# Minibinder variants against an EthD domain-containing protein

The target was an EthD domain-containing protein from Sordariomycetes.

Target sequence: MANTQPLIKFDVCIYKKDNIPEEEFFNWATKVYPEKATDVIKKYGIVKWTQTVQPAQFREPLRHALKNEMGRPGWSIPDYDLVATYWLRSLDDLKTLTTSPEWAALEEGALAISNPDKGHFVVGYETVQFENNI

Starting binder sequence: SAKEASRAFISLFNGLLVTLYQVGVAAGDNDAAKVEKYAGKLEALIGTYKDLKGKGMLTKKQQGQSEKLIKATAKAVEDYRNS

Predicted starting complex, target first:
Amino acid sequence: MANTQPLIKFDVCIYKKDNIPEEEFFNWATKVYPEKATDVIKKYGIVKWTQTVQPAQFREPLRHALKNEMGRPGWSIPDYDLVATYWLRSLDDLKTLTTSPEWAALEEGALAISNPDKGHFVVGYETVQFENNI
Amino acid sequence: SAKEASRAFISLFNGLLVTLYQVGVAAGDNDAAKVEKYAGKLEALIGTYKDLKGKGMLTKKQQGQSEKLIKATAKAVEDYRNS
């Protein structure tokens, strides 16, 4: 039976290395990395995992519009390239995953293409308001 | 090896980071038992840090990063205890 308690939604906002082309980074994020990582992530009780890529075309035109057309000078479009999202029953599951030897190897490999000096965490309780079947 | 040292640091860093979040959540819930549990986990991670440092497996940058997380987690525990 499904757990009715709120899930923790854990976002990691990741920047690619400057010298890596956007297309190469997105192929890594959506194909190469998941081929290696999916079974590891499933093993540790993670409820759901997604990789959301943010192309440059989603950023630059909107920055101009926010500042000049929409009257929202304090609003911004961030420059991170990837949001890795984990839905957790508890932070214990994330701790077990991220301290595992398998994870250490995966994260070490990710350091070849991502910038370890930049990032954001967004962590909170998710309350689903509705969800359509797709 | 360099790979072994890098992977040991990754595990230590992630353990410290999640422990800091766990202390924060437990303190916000006013759950003293969980705060003390995670303080115990911090003590184990400090032991791991000292071992890796003593073995020369951490760069100076990695030592600084680990020490900052240790201090932040310890402060979070201490702030709860004094509240």

All structures and binding changes described here were predicted by computation, and none was observed experimentally.

## 1. N14K

With N14K, in the binder's first helix, computed binding fell sharply. Asn14 had rested against target Thr98, hydrogen-bonding to that residue's backbone and to target Glu107. The mutant could not be placed reliably on the target. Lysine might seem a good partner for glutamate, but it probably could not reproduce the short amide's bonding geometry. The start remained the working design.

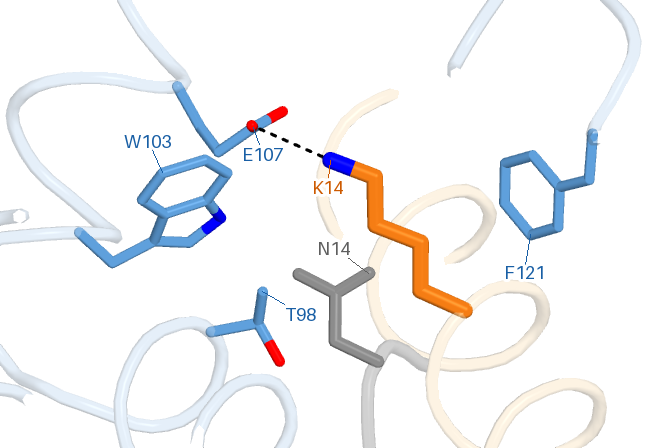
N14K, with the old side chain in gray, the new one in orange, and target Thr98, Trp103, Glu107 and Phe121 in blue. Only one of the repeated predictions is pictured each time, with dashes for its possible hydrogen bonds; the text follows the consensus of the predictions, so the two can differ.

## 2. R7K

The first-helix mutant R7K ranked far worse and was dropped. Arg7 had lain against target Ala104, Ala105 and Glu108, forming a salt bridge with the glutamate. Lysine preserved the positive charge, yet no dependable binding arrangement emerged, so the contacts left the size of the loss unexplained.

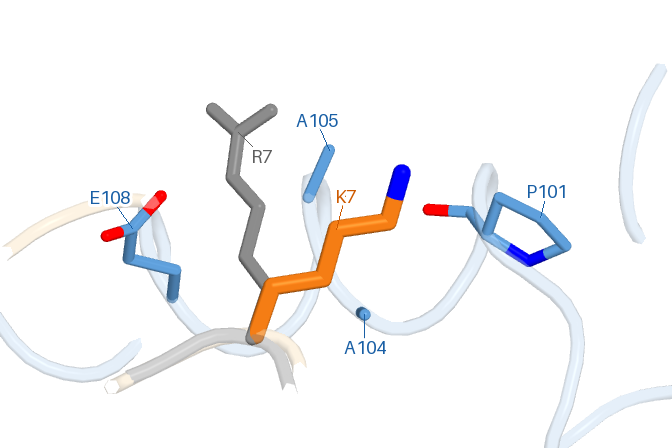
R7K overlaid on the earlier design's pose, with target Pro101, Ala104, Ala105 and Glu108.

## 3. N14L

N14L sent computed binding steeply down, and the binder's placement became uncertain. Leucine is close to asparagine in size, but its side chain cannot hydrogen-bond to target Thr98 or Glu107. Together with N14K, this suggested that the site needed a side chain both compact and polar. The binder kept Asn14.

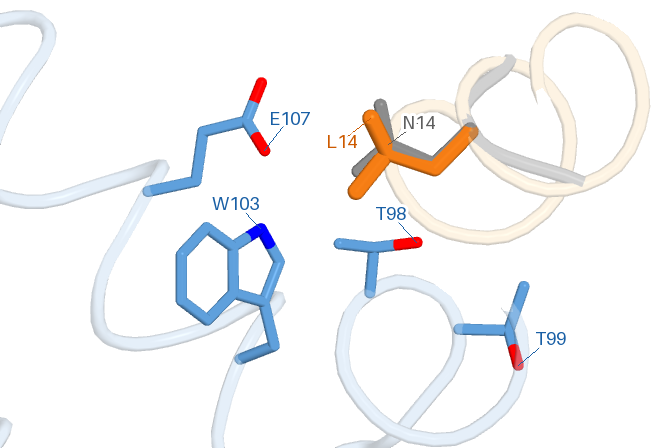
N14L overlaid on the earlier design's pose, with target Thr98, Thr99, Trp103 and Glu107.

## 4. Y38D

Y38D, in the second helix, left computed binding about level. Tyr38 had only grazed target Asp92, and the aspartate made no lasting contact with the target. Little seemed to be at stake at this peripheral position, and the edit was not adopted.

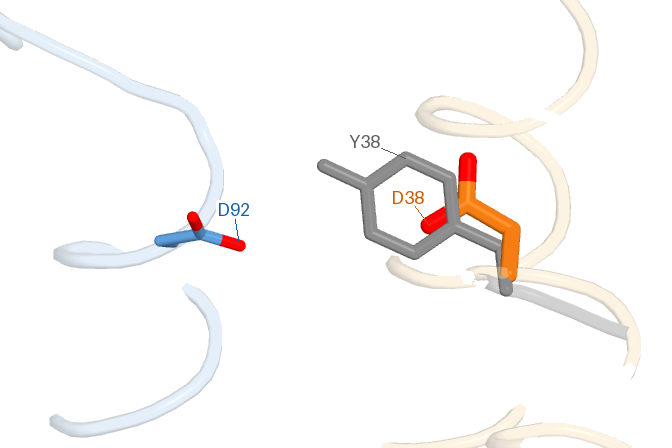
Y38D shown with target Asp92.

## 5. I10R

The I10R mutant ranked far below the working design and was discarded. Ile10, on the first helix, had nestled against target Ala104, Glu107 and Glu108. Despite these acidic neighbours, arginine gave no trustworthy model of the complex. Glutamates have nonpolar carbons behind their charged tips, and these may have been the surface that suited isoleucine.

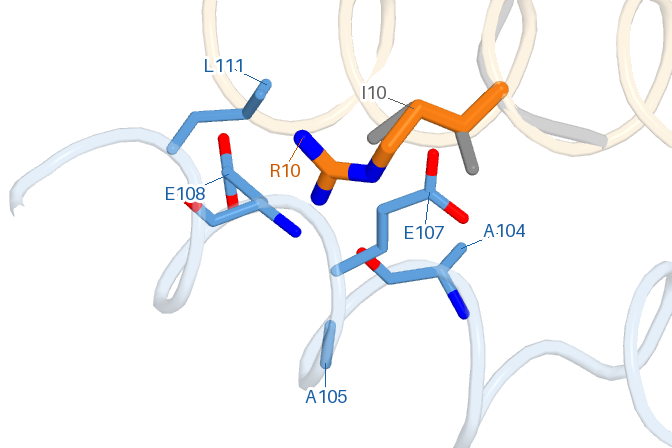
I10R superimposed on the earlier design's pose, with target Ala104, Ala105, Glu107, Glu108 and Leu111.

## 6. Y21K

Computed binding dropped heavily with Y21K. Tyr21, farther along the first helix, had covered target Phe10, Phe121 and Val123, whereas the mutant had no well-defined position on the target. Burying a charge against this hydrophobic patch of the target's strands was probably costly. The working design was unchanged.

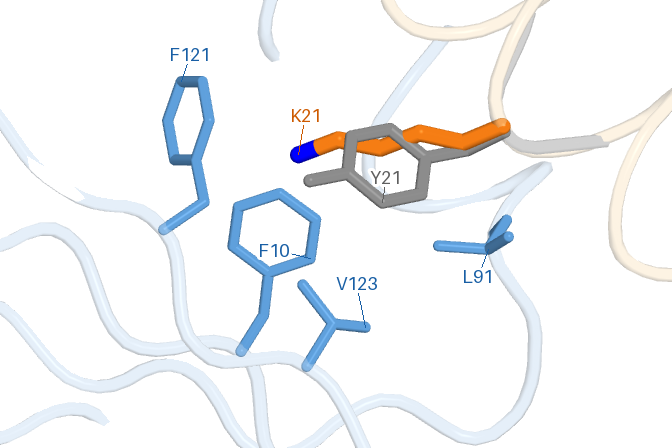
Y21K superimposed on the earlier design's pose, with target Phe10, Leu91, Phe121 and Val123.

## 7. S11T

S11T raised computed binding and entered the working design. Ser11, in the first helix, had hydrogen-bonded to the backbone of target Thr99, while Thr11 pressed against that residue instead. Threonine's extra methyl group may have provided a close fit worth more than the serine's hydrogen bond.

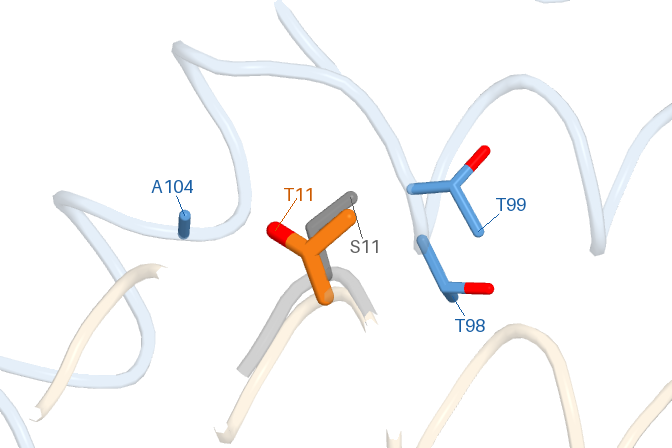
S11T beside target Thr98, Thr99 and Ala104.

## 8. V25Q

Added to S11T, the V25Q edit ranked better and was carried forward. Val25, late in the first helix, had scarcely reached target Leu91 and Tyr125. The longer glutamine lay against Leu91 and hydrogen-bonded to Tyr125. The gain plausibly came from combining greater reach with a polar tip.

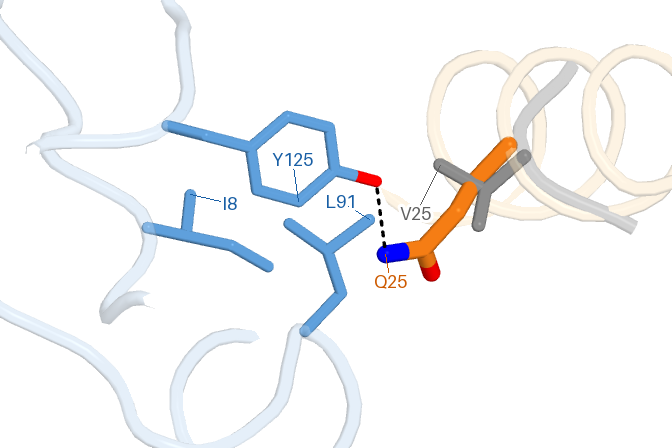
V25Q among target Ile8, Leu91 and Tyr125.

## 9. I10K

With I10K, the design ranked far worse, so Ile10 stayed. Its contacts with target Ala104, Glu107 and Glu108 gave way to a complex too uncertain to interpret. As with arginine, a long, positively charged side chain appeared to be a poor substitute for a branched hydrophobic one, even beside acidic residues.

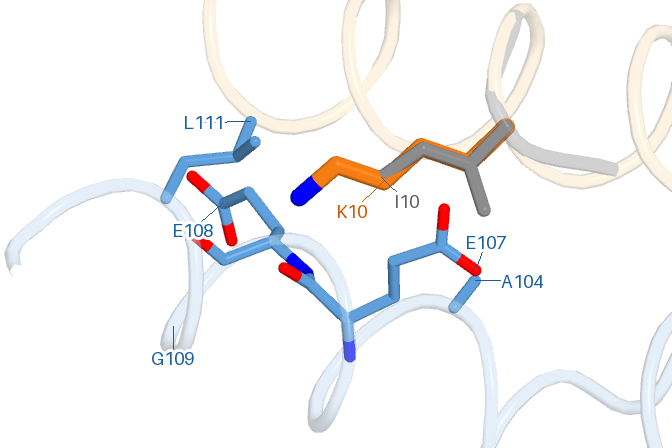
I10K laid over the earlier design's pose, with target Ala104, Glu107, Glu108, Gly109 and Leu111.

## 10. Y21L

Computed binding went up with Y21L, which joined the working design. Just before the edit, Tyr21 had touched target Phe10 and Val123. Leu21 kept the Val123 contact and met target Leu91 in place of Phe10. Set beside Y21K, this implied that the patch called for hydrophobic character but did not require an aromatic ring.

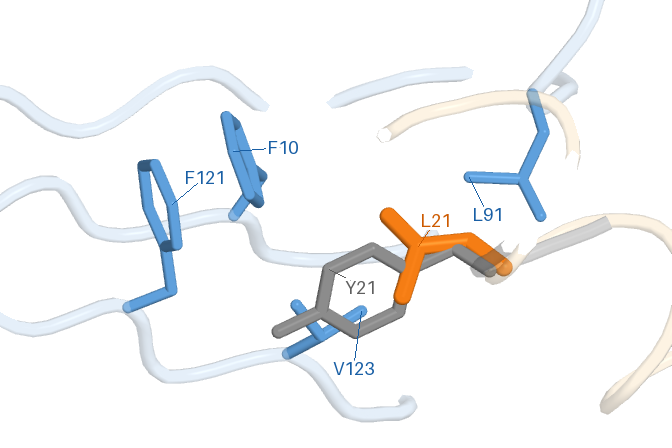
Y21L facing target Phe10, Leu91, Phe121 and Val123.

## 11. K41D

The charge reversal K41D, in the second helix, ranked better and was kept. Binder Lys41 had brushed target Lys95, bringing like charges near each other, whereas Asp41 formed a salt bridge with it. Turning a possible repulsion into an attraction was the likely source of the gain.

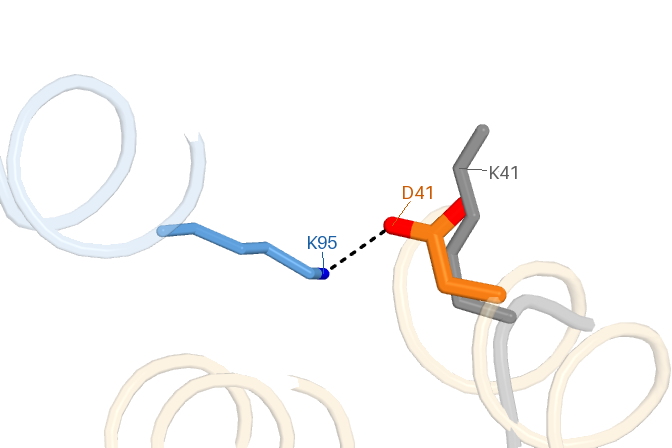
K41D shown with target Lys95.

## 12. L17M

L17M made no appreciable difference to computed binding. Leu17, midway along the first helix, had leaned on target Phe121, and methionine reached target Phe10 as well. The cost of ordering a more flexible side chain may have cancelled the added contact. The working design retained Leu17.

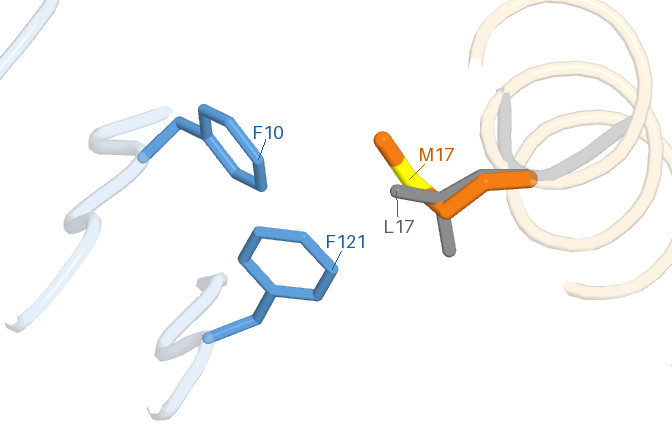
L17M beside target Phe10 and Phe121.

## 13. R7E

The R7E mutant ranked about the same as the working design and was not taken forward. Like arginine, Glu7 lay against target Ala104, Ala105 and Glu108, but the salt bridge was replaced by a negative charge close to Glu108. That bridge therefore seemed dispensable in this design. The contacts did not explain why charge reversal was tolerated when the milder R7K, made in the starting design, had fared so badly.

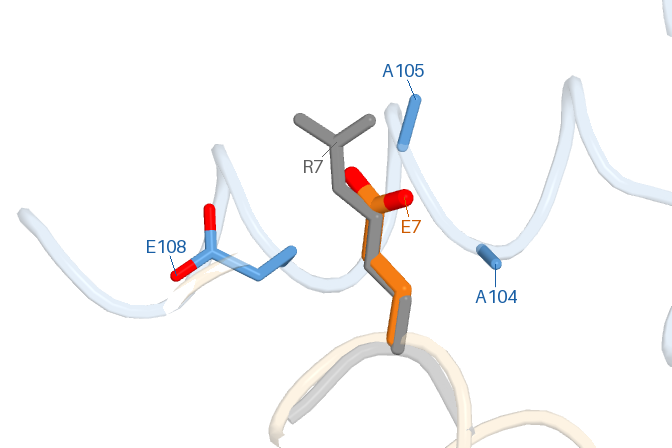
R7E alongside target Ala104, Ala105 and Glu108.

## 14. I10V

I10V lowered computed binding and was set aside. Valine, one carbon smaller than isoleucine, still touched target Glu107 but no longer Ala104 or Glu108. Binder Arg7 also lost its packing against Glu108. The decline was milder than with arginine or lysine at position 10, suggesting that nonpolar character preserved part of the fit while isoleucine's bulk completed it.

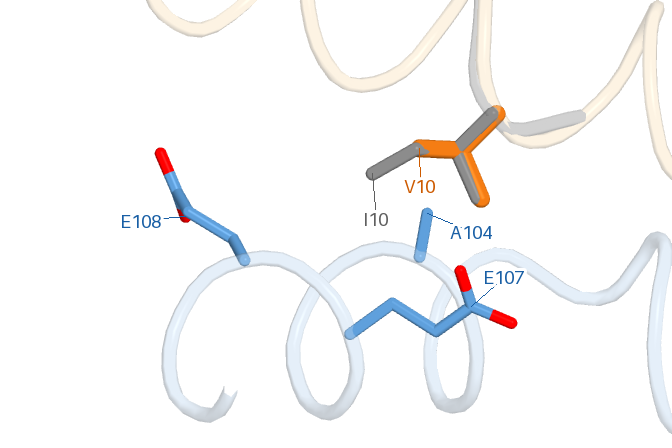
I10V next to target Ala104, Glu107 and Glu108.

## 15. V18M

Computed binding held roughly steady with V18M, in the first helix. Met18 kept valine's contacts with target Leu91, Leu94 and Lys95 and added target Phe10. Meanwhile, binder Leu21 gained contact with Phe10 and lost it with Leu91. The larger side chain apparently redistributed the hydrophobic packing without improving it, and Val18 was retained.

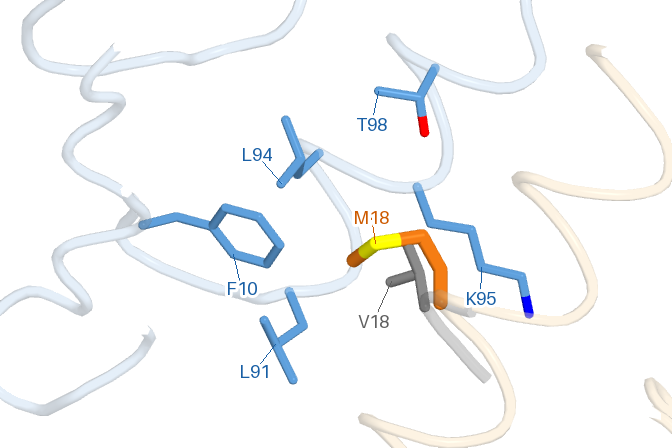
V18M among target Phe10, Leu91, Leu94, Lys95 and Thr98.

## 16. Q25W

The Q25W mutant ranked worse, so the binder kept Gln25. Tryptophan preserved the contact with target Leu91 and a hydrogen bond to target Tyr125, and also spread over target Ile8, Val123, Gly124 and Tyr125. However, binder Val18 and Leu21 both lost touch with Leu91. The bulky ring may have gained its own contacts at the expense of more useful ones nearby.

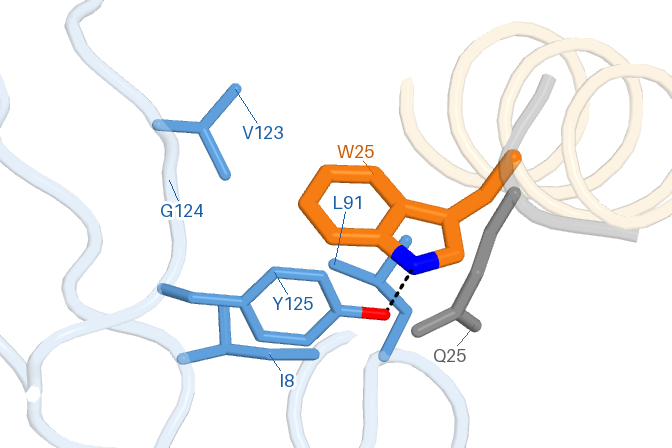
Q25W with target Ile8, Leu91, Val123, Gly124 and Tyr125.

## The final design and the target's preferences

The best design combined S11T, Y21L, V25Q and K41D. It ranked far better than the start, and its interface was predicted with confidence.

Final binder sequence: SAKEASRAFITLFNGLLVTLLQVGQAAGDNDAAKVEKYAGDLEALIGTYKDLKGKGMLTKKQQGQSEKLIKATAKAVEDYRNS

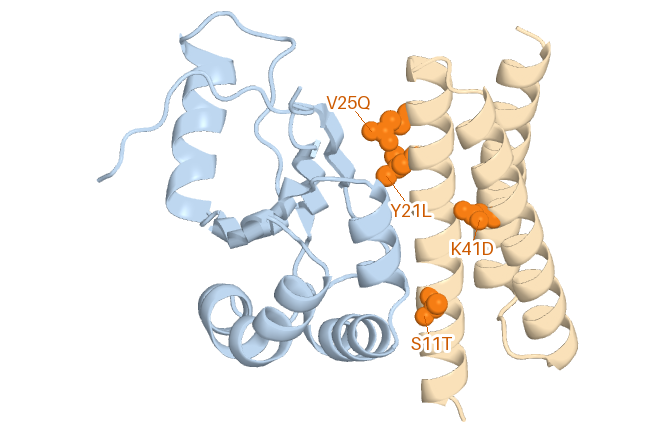
The whole final complex, with the target in pale blue, the binder in pale orange, and side chains that differ from the start as orange spheres.

The predictions favored an interface carried mainly by the binder's first helix. Near its beginning, they preferred hydrophobic Ile10 against target Ala104, Glu107 and Glu108, the small branched Thr11 against target Thr99, and the short amide of Asn14 linking target Thr98 and Glu107. Position 7 accepted arginine or glutamate, although lysine fared poorly.

Farther along, moderately sized hydrophobic side chains at binder positions 17, 18 and 21 suited the surface around target Leu91, Leu94 and Phe121, and methionine at 17 or 18 offered no advantage. Polar partners bordered this patch, with binder Gln25 hydrogen-bonding to target Tyr125 and binder Asp41 pairing with target Lys95. Binder Thr19 and Gln22 also hydrogen-bonded to Lys95, Gln22 bonded to target Asp92, and binder Lys61 formed a salt bridge with target Asp117, though these binder positions were never varied.

The predictions argued against positive charge at binder positions 10, 14 and 21, leucine at 14, the smaller valine at 10, and a ring as bulky as tryptophan at 25.